The target is a phage related protein from Bartonella.

Target sequence: MKADMDKIIREEARLIILKGLACERSETLSSAMIERLLYSYGIRRDRDFVHNELSWMEDQGAVTLKQMGSVFLRR

Starting nanobody, numbered sequentially along the chain: QVQLVESGGGLVQPGGSLRLSCAASRSVSSLFLTGWYRQAPGKERESVASHLITGRTNYADSVKGRFTISRDNAKNTVYLQMNSLKPEDTAVYYCTTFKLSDDDQSWGQGTQVTVSS

Folding the sequences together gives this model.
Amino acid sequence: MKADMDKIIREEARLIILKGLACERSETLSSAMIERLLYSYGIRRDRDFVHNELSWMEDQGAVTLKQMGSVFLRR
Amino acid sequence: QVQLVESGGGLVQPGGSLRLSCAASRSVSSLFLTGWYRQAPGKERESVASHLITGRTNYADSVKGRFTISRDNAKNTVYLQMNSLKPEDTAVYYCTTFKLSDDDQSWGQGTQVTVSS
């Protein structure tokens, strides 16, 4: 359960981020807004967690990271 | 913590159906995971079905296509619809919740499901 729970938390965080981006007209959010979004779901993780998940999502081609912490949904 | 009360267990013939209910003392919509585990005599407790905060659901391979987890947020209740029951499904079924802030799982008392001719 413990190792599986950490994986589930990361998967849920990624899905929440994608849904949040898709709901914005600009399809963009700042990393700070993403941190607050995750907090609202009870995922109370620090900025490093958020950055690691966003980097992973960019490596998979789901998002684009820009300078100043802007995150864009990749189509 | 979240208090959980299961109901709906019982004795049923193979091929039959049961619906388990789990009433929660707090809103289930804010819980990261709600779900069902089961434990047969002499075996370890195993995950059966889970409902995640995003609405995503997971099932054990042995129950896919036969069991359905659902949630009624207005009633703070989680359900497990069990169809096409087999003797292998005989176990005590436990409702569980996980809240990230506590890093703990809450468990109900369990309800017995017996599938026998």

All structures and binding outcomes here were predicted by a model, not measured.

## Candidate 1: L52F, L100A, Q105S

The variant with L52F, L100A and Q105S was predicted to bind far more weakly than the starting design, our first baseline. L52 in CDR2 had rested against target I8 and E12, and L100 in CDR3 against target I9 and I43, while Q105 had no lasting contact. The model could not place the variant reliably, leaving the cause open.

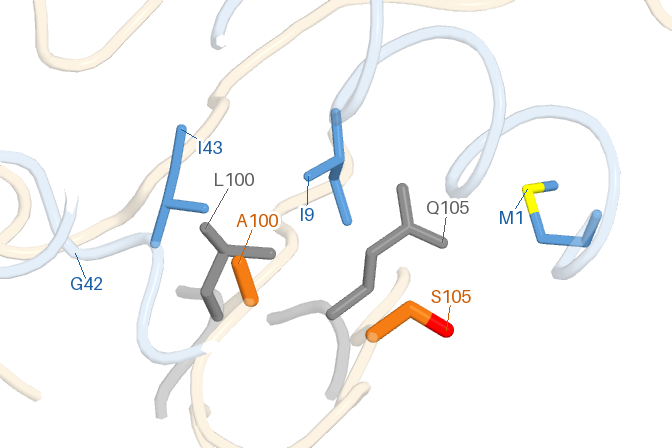
L100A and Q105S near target M1, I9 and I43, with old side chains gray, new ones orange and target residues blue. Dashes in these pictures mark polar contacts in a single prediction; the text goes by what most predictions agree on, which may be fewer bonds.

## Candidate 2: R56Y, F98W, Q105Y

The binder was changed by R56Y, F98W and Q105Y, and predicted binding suffered. R56 in CDR2 had formed salt bridges with target E11 and E12, and F98 in CDR3 had touched target M5. No dependable complex emerged, but neutral tyrosine cannot replace that charge pairing.

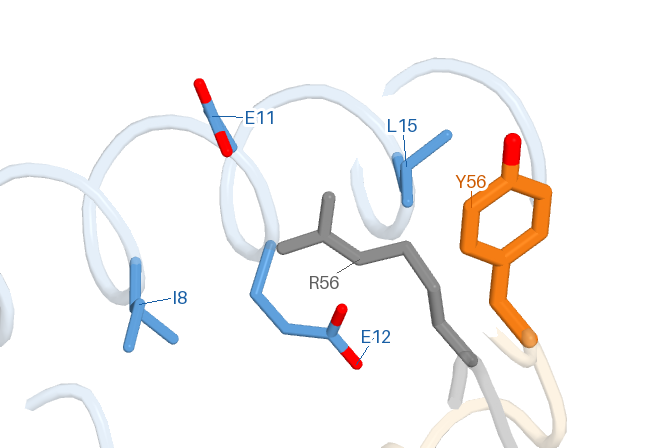
R56Y beside target E11, E12 and L15.

## Candidate 3: N58P, L100A, S101I

Introducing N58P, L100A and S101I gave tighter predicted binding and a new baseline. Where S101 had lacked a steady partner, I101 lay against target Y39 and G42 and made backbone hydrogen bonds with target G42 and R44. The smaller A100 kept its contact with target I43 and added a backbone hydrogen bond to target R45.

Position 58 stayed out of the interface, and binder R56 lost target E11 but gained L15. A closer fit of CDR3 along the target's loop may explain the gain, though no edit was tested alone.

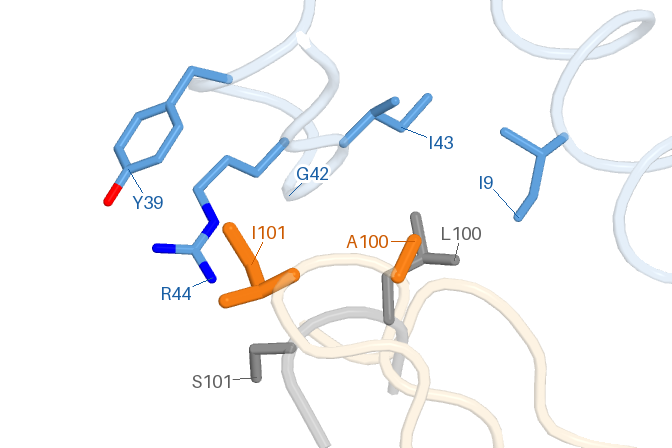
L100A and S101I with target Y39, G42, I43 and R44.

## Candidate 4: L33F, I53P, R56K

With L33F, I53P and R56K, computed binding went down sharply. In CDR1, L33 had touched only target M5, whereas F33 also reached I8, I9, E12 and I43, as binder F32 withdrew from that helix. P53 in CDR2 kept target Y41 and added E12. K56 kept target L15 but lost the salt bridge to E12, which may have outweighed the new contacts.

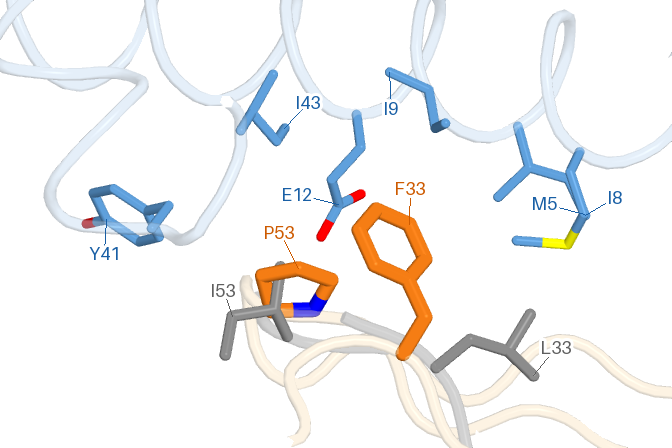
L33F and I53P among target M5, I8, E12 and Y41.

## Candidate 5: L33I, I53L, D103P

Once L33I, I53L and D103P were introduced, the nanobody became a much weaker binder in the model. L33 had met target M5, I53 target Y41, and D103 in CDR3 had paired with target R45. The new arrangement was uncertain, but proline removes that negative charge and may have distorted the loop.

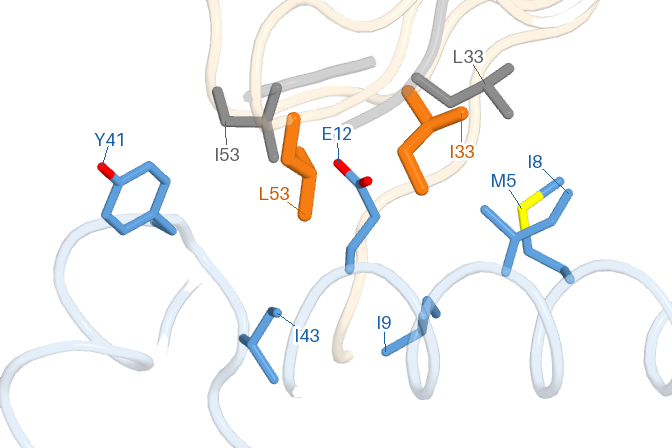
I53L and L33I near target M5, E12 and Y41.

## Candidate 6: L33F, T34V, Q105S

The variant carrying L33F, T34V and Q105S had higher predicted affinity and became the baseline. F33 extended leucine's contact with target M5 to I8, plausibly because a broad ring suits that hydrophobic helix face. Position 34 still had no steady contact, and 105 only grazed the target. Binder R56 also regained target E11, and binder T96 and F98 reached target M1, so the credit may be shared.

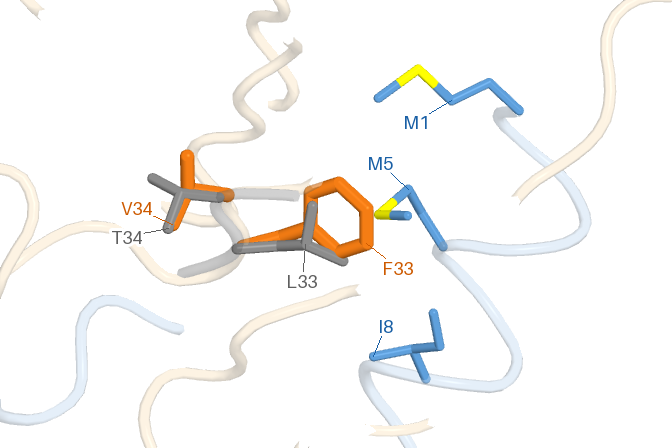
L33F and T34V with target M1, M5 and I8.

## Candidate 7: F33G, R56F, T97R

The edits F33G, R56F and T97R were followed by a large loss of predicted binding. They removed both the ring against target M5 and I8 and the charge facing target E11 and E12; T97 had merely brushed target M1. Either removal could have mattered, but the model found no convincing arrangement to inspect.

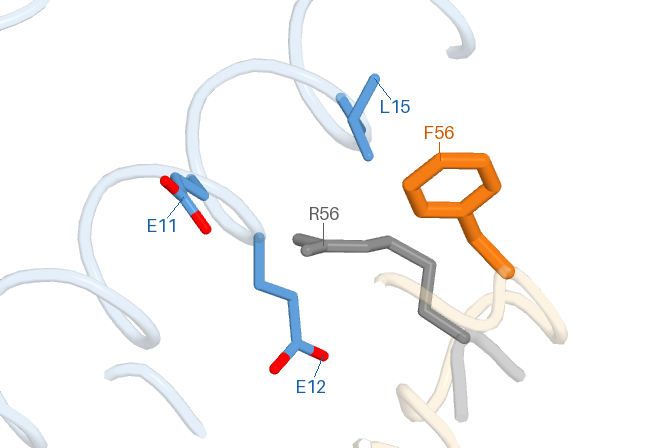
R56F beside target E11, E12 and L15.

## Candidate 8: F32L, R56G, A100I

Adding F32L, R56G and A100I gave far looser modelled binding. F32 in CDR1 had covered target I8, I9, E12 and I43, while A100 had made backbone hydrogen bonds with target R44 and R45. The variant's placement was unreliable, but glycine cannot make R56's salt bridges, and branched isoleucine may have crowded the loop.

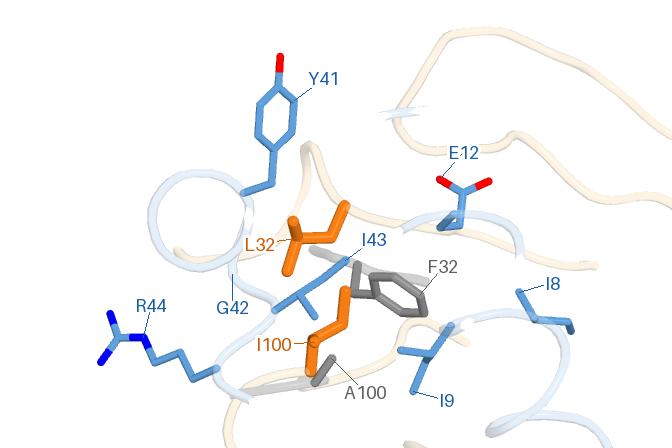
A100I and F32L among target I8, I9, I43 and R44.

## Candidate 9: I53P, K99S

With I53P and K99S, predicted binding went up, and both edits joined the baseline. I53 had touched target Y41; P53 touched E12 as well and may have stiffened CDR2. Position 99 had no steady contact either way, though an indirect effect is possible. Binder F32 moved from the target's first helix to Y41 and G42, while binder F33 gained target I9.

Both L33F and I53P had now appeared in improved designs, making R56K the likeliest source of the drop in candidate 4.

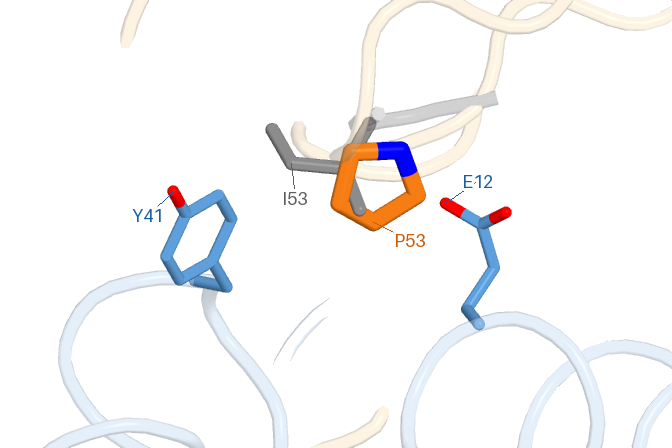
I53P with target E12 and Y41.

## Candidate 10: F32T, T54W, A100W

Once F32T, T54W and A100W were in place, expected binding was far weaker. T54 in CDR2 had hydrogen bonded to target E12 and touched I16, A100 had nestled against target I9 and I43, and F32 had met target Y41 and G42. Tryptophan may be too bulky for the sites at 54 and 100, although no trustworthy complex was available to confirm it.

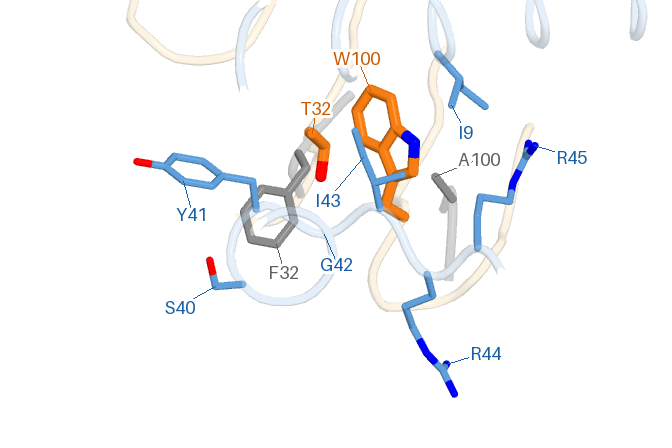
A100W and F32T near target I9, Y41, G42 and I43.

## Candidate 11: F33V, R56Q, F98L

The F33V, R56Q and F98L variant had much lower predicted affinity. F33 and F98 had both covered target M5 and I9. Smaller side chains probably covered less of that patch, and glutamine offered the target's glutamates no positive charge. The new contacts could not be resolved.

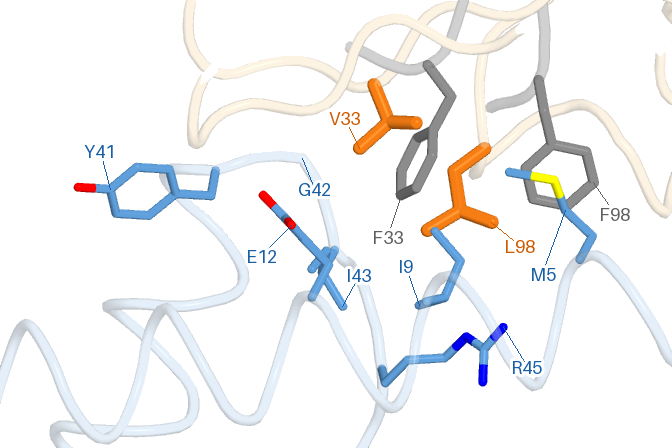
F33V and F98L with target M5, I9 and I43.

## Candidate 12: P53V, F98W, I101D

The binder was changed by P53V, F98W and I101D, and computed binding was badly impaired. D101 gained a salt bridge to target R44 but lost isoleucine's contacts with target Y39 and G42 and the backbone hydrogen bond to R44. V53 lost target E12, W98 kept the same partners, and binder F32 slid back to the target's first helix. The new charge pair apparently could not make up for the altered fit.

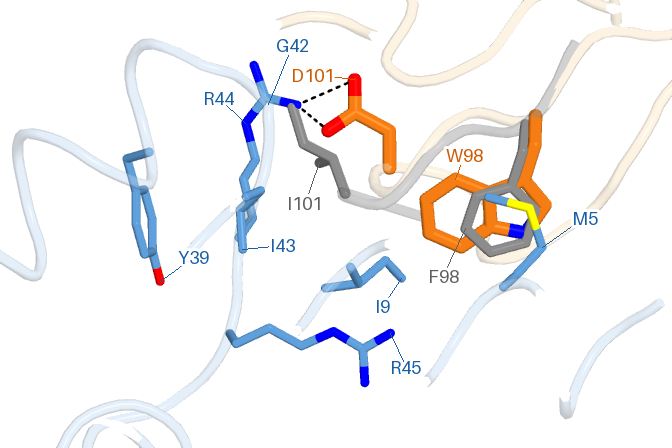
I101D and F98W near target M5, I9, Y39 and R44.

## Candidate 13: F32G, L52I, T54H

Introducing F32G, L52I and T54H gave much looser predicted binding. These edits removed the ring beside target Y41, reshaped the side chain against target I8, and replaced the threonine bonded to target E12. The model settled on no clear binding mode, so their effects could not be separated.

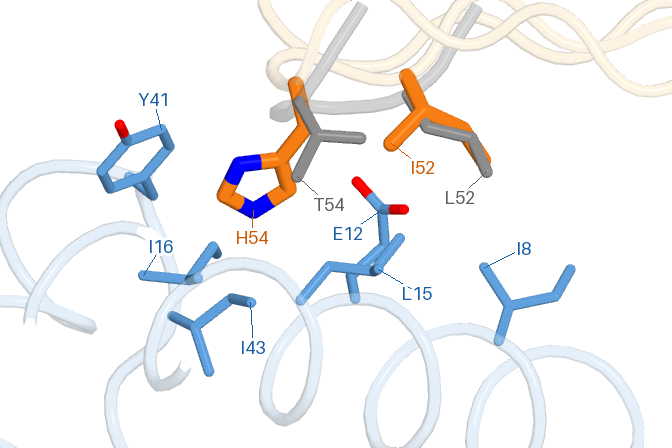
T54H and L52I, with the variant laid onto the baseline's pose, near target I8, E12 and I16.

## Candidate 14: L52F, R56T

With L52F and R56T, modelled binding fell steeply. F52 met target I8 and E12, as leucine had. T56 only skimmed target E12, giving up arginine's salt bridges and its contact with target L15. That loss seems the simplest explanation, but binder F32 and F33 also changed contacts, and L52F may have contributed.

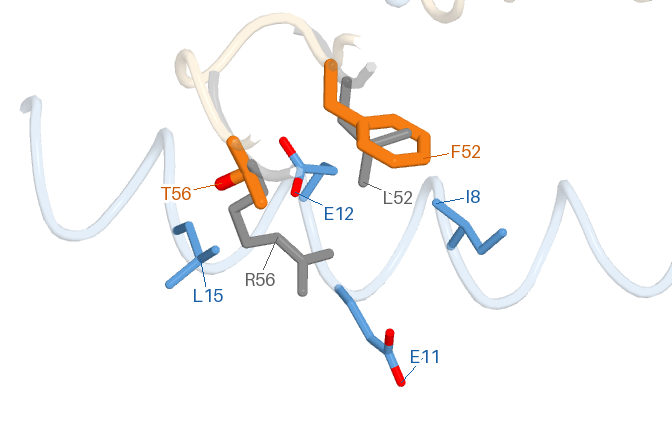
L52F and R56T beside target I8, E11, E12 and L15.

## Candidate 15: F32A, F33Y, D103E

Once it carried F32A, F33Y and D103E, the nanobody was predicted to be a far weaker binder. Alanine removed the ring at target Y41 and G42, tyrosine added a hydroxyl where F33 had faced hydrophobic residues, and glutamate lengthened the partner of target R45. With the complex uncertain, any of these could have been responsible.

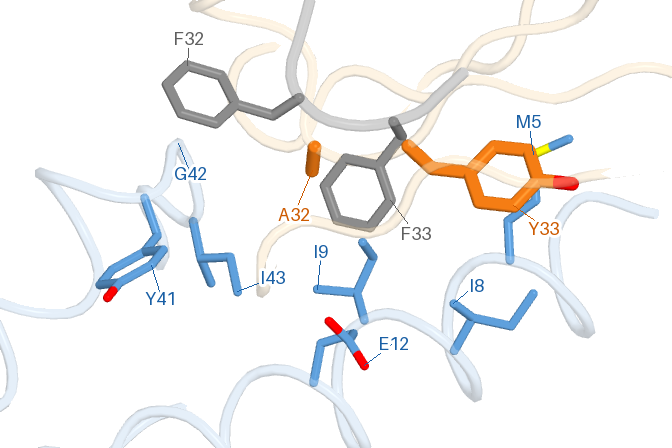
F33Y and F32A among target M5, I8, I9 and Y41.

## Candidate 16: T96L, I101K

The variant with T96L and I101K had far lower computed affinity. Position 96 in CDR3 only grazed target M1, before and after. K101 lost isoleucine's contacts with target Y39 and G42 and its backbone hydrogen bond, and put a positive charge beside target R44. Repulsion may have contributed, but the aspartate variant also fared poorly, suggesting that the lost nonpolar fit mattered.

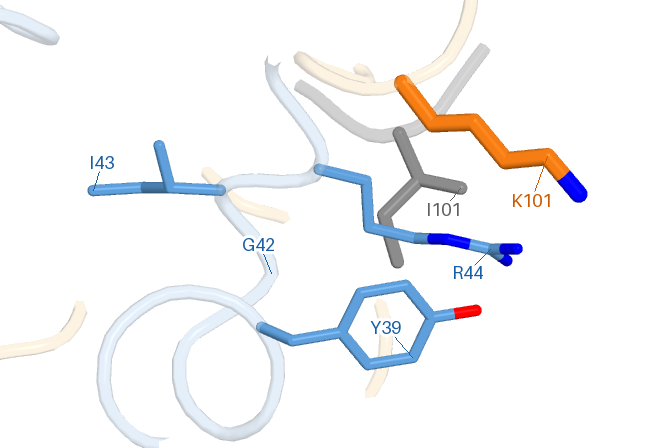
I101K with target Y39, G42, I43 and R44.

## What this target wants

The best design was candidate 9, predicted to bind far better than the start. It carried L33F, T34V, I53P, N58P, K99S, L100A, S101I and Q105S.

Final sequence: QVQLVESGGGLVQPGGSLRLSCAASRSVSSLFFVGWYRQAPGKERESVASHLPTGRTPYADSVKGRFTISRDNAKNTVYLQMNSLKPEDTAVYYCTTFSAIDDDSSWGQGTQVTVSS

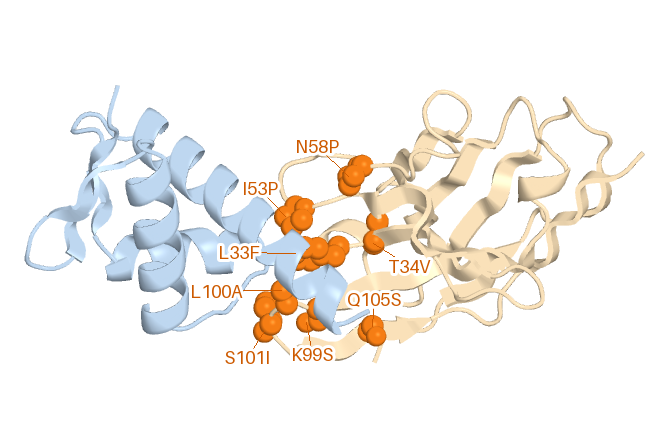
The final complex, with the target pale blue, the binder pale orange and side chains that differ from the start as orange spheres.

The predictions favor hydrophobic cover for target M5, I8, I9 and I43, supplied by binder F33, L52 and F98, with binder F32 and P53 against target Y41. The target's acidic E11 and E12 call for arginine at binder position 56, supported by T54's hydrogen bonds to E12. Along the target's loop, the favored binder has a small A100 and a nonpolar I101, both making backbone hydrogen bonds, and an acidic D103 opposite target R45.

The predictions argue against replacing R56, even with lysine, shrinking the rings at 32, 33 or 98, adding bulk at 52, 54 or 100, or putting either charge at 101. Because every candidate combined edits, these preferences remain inferences.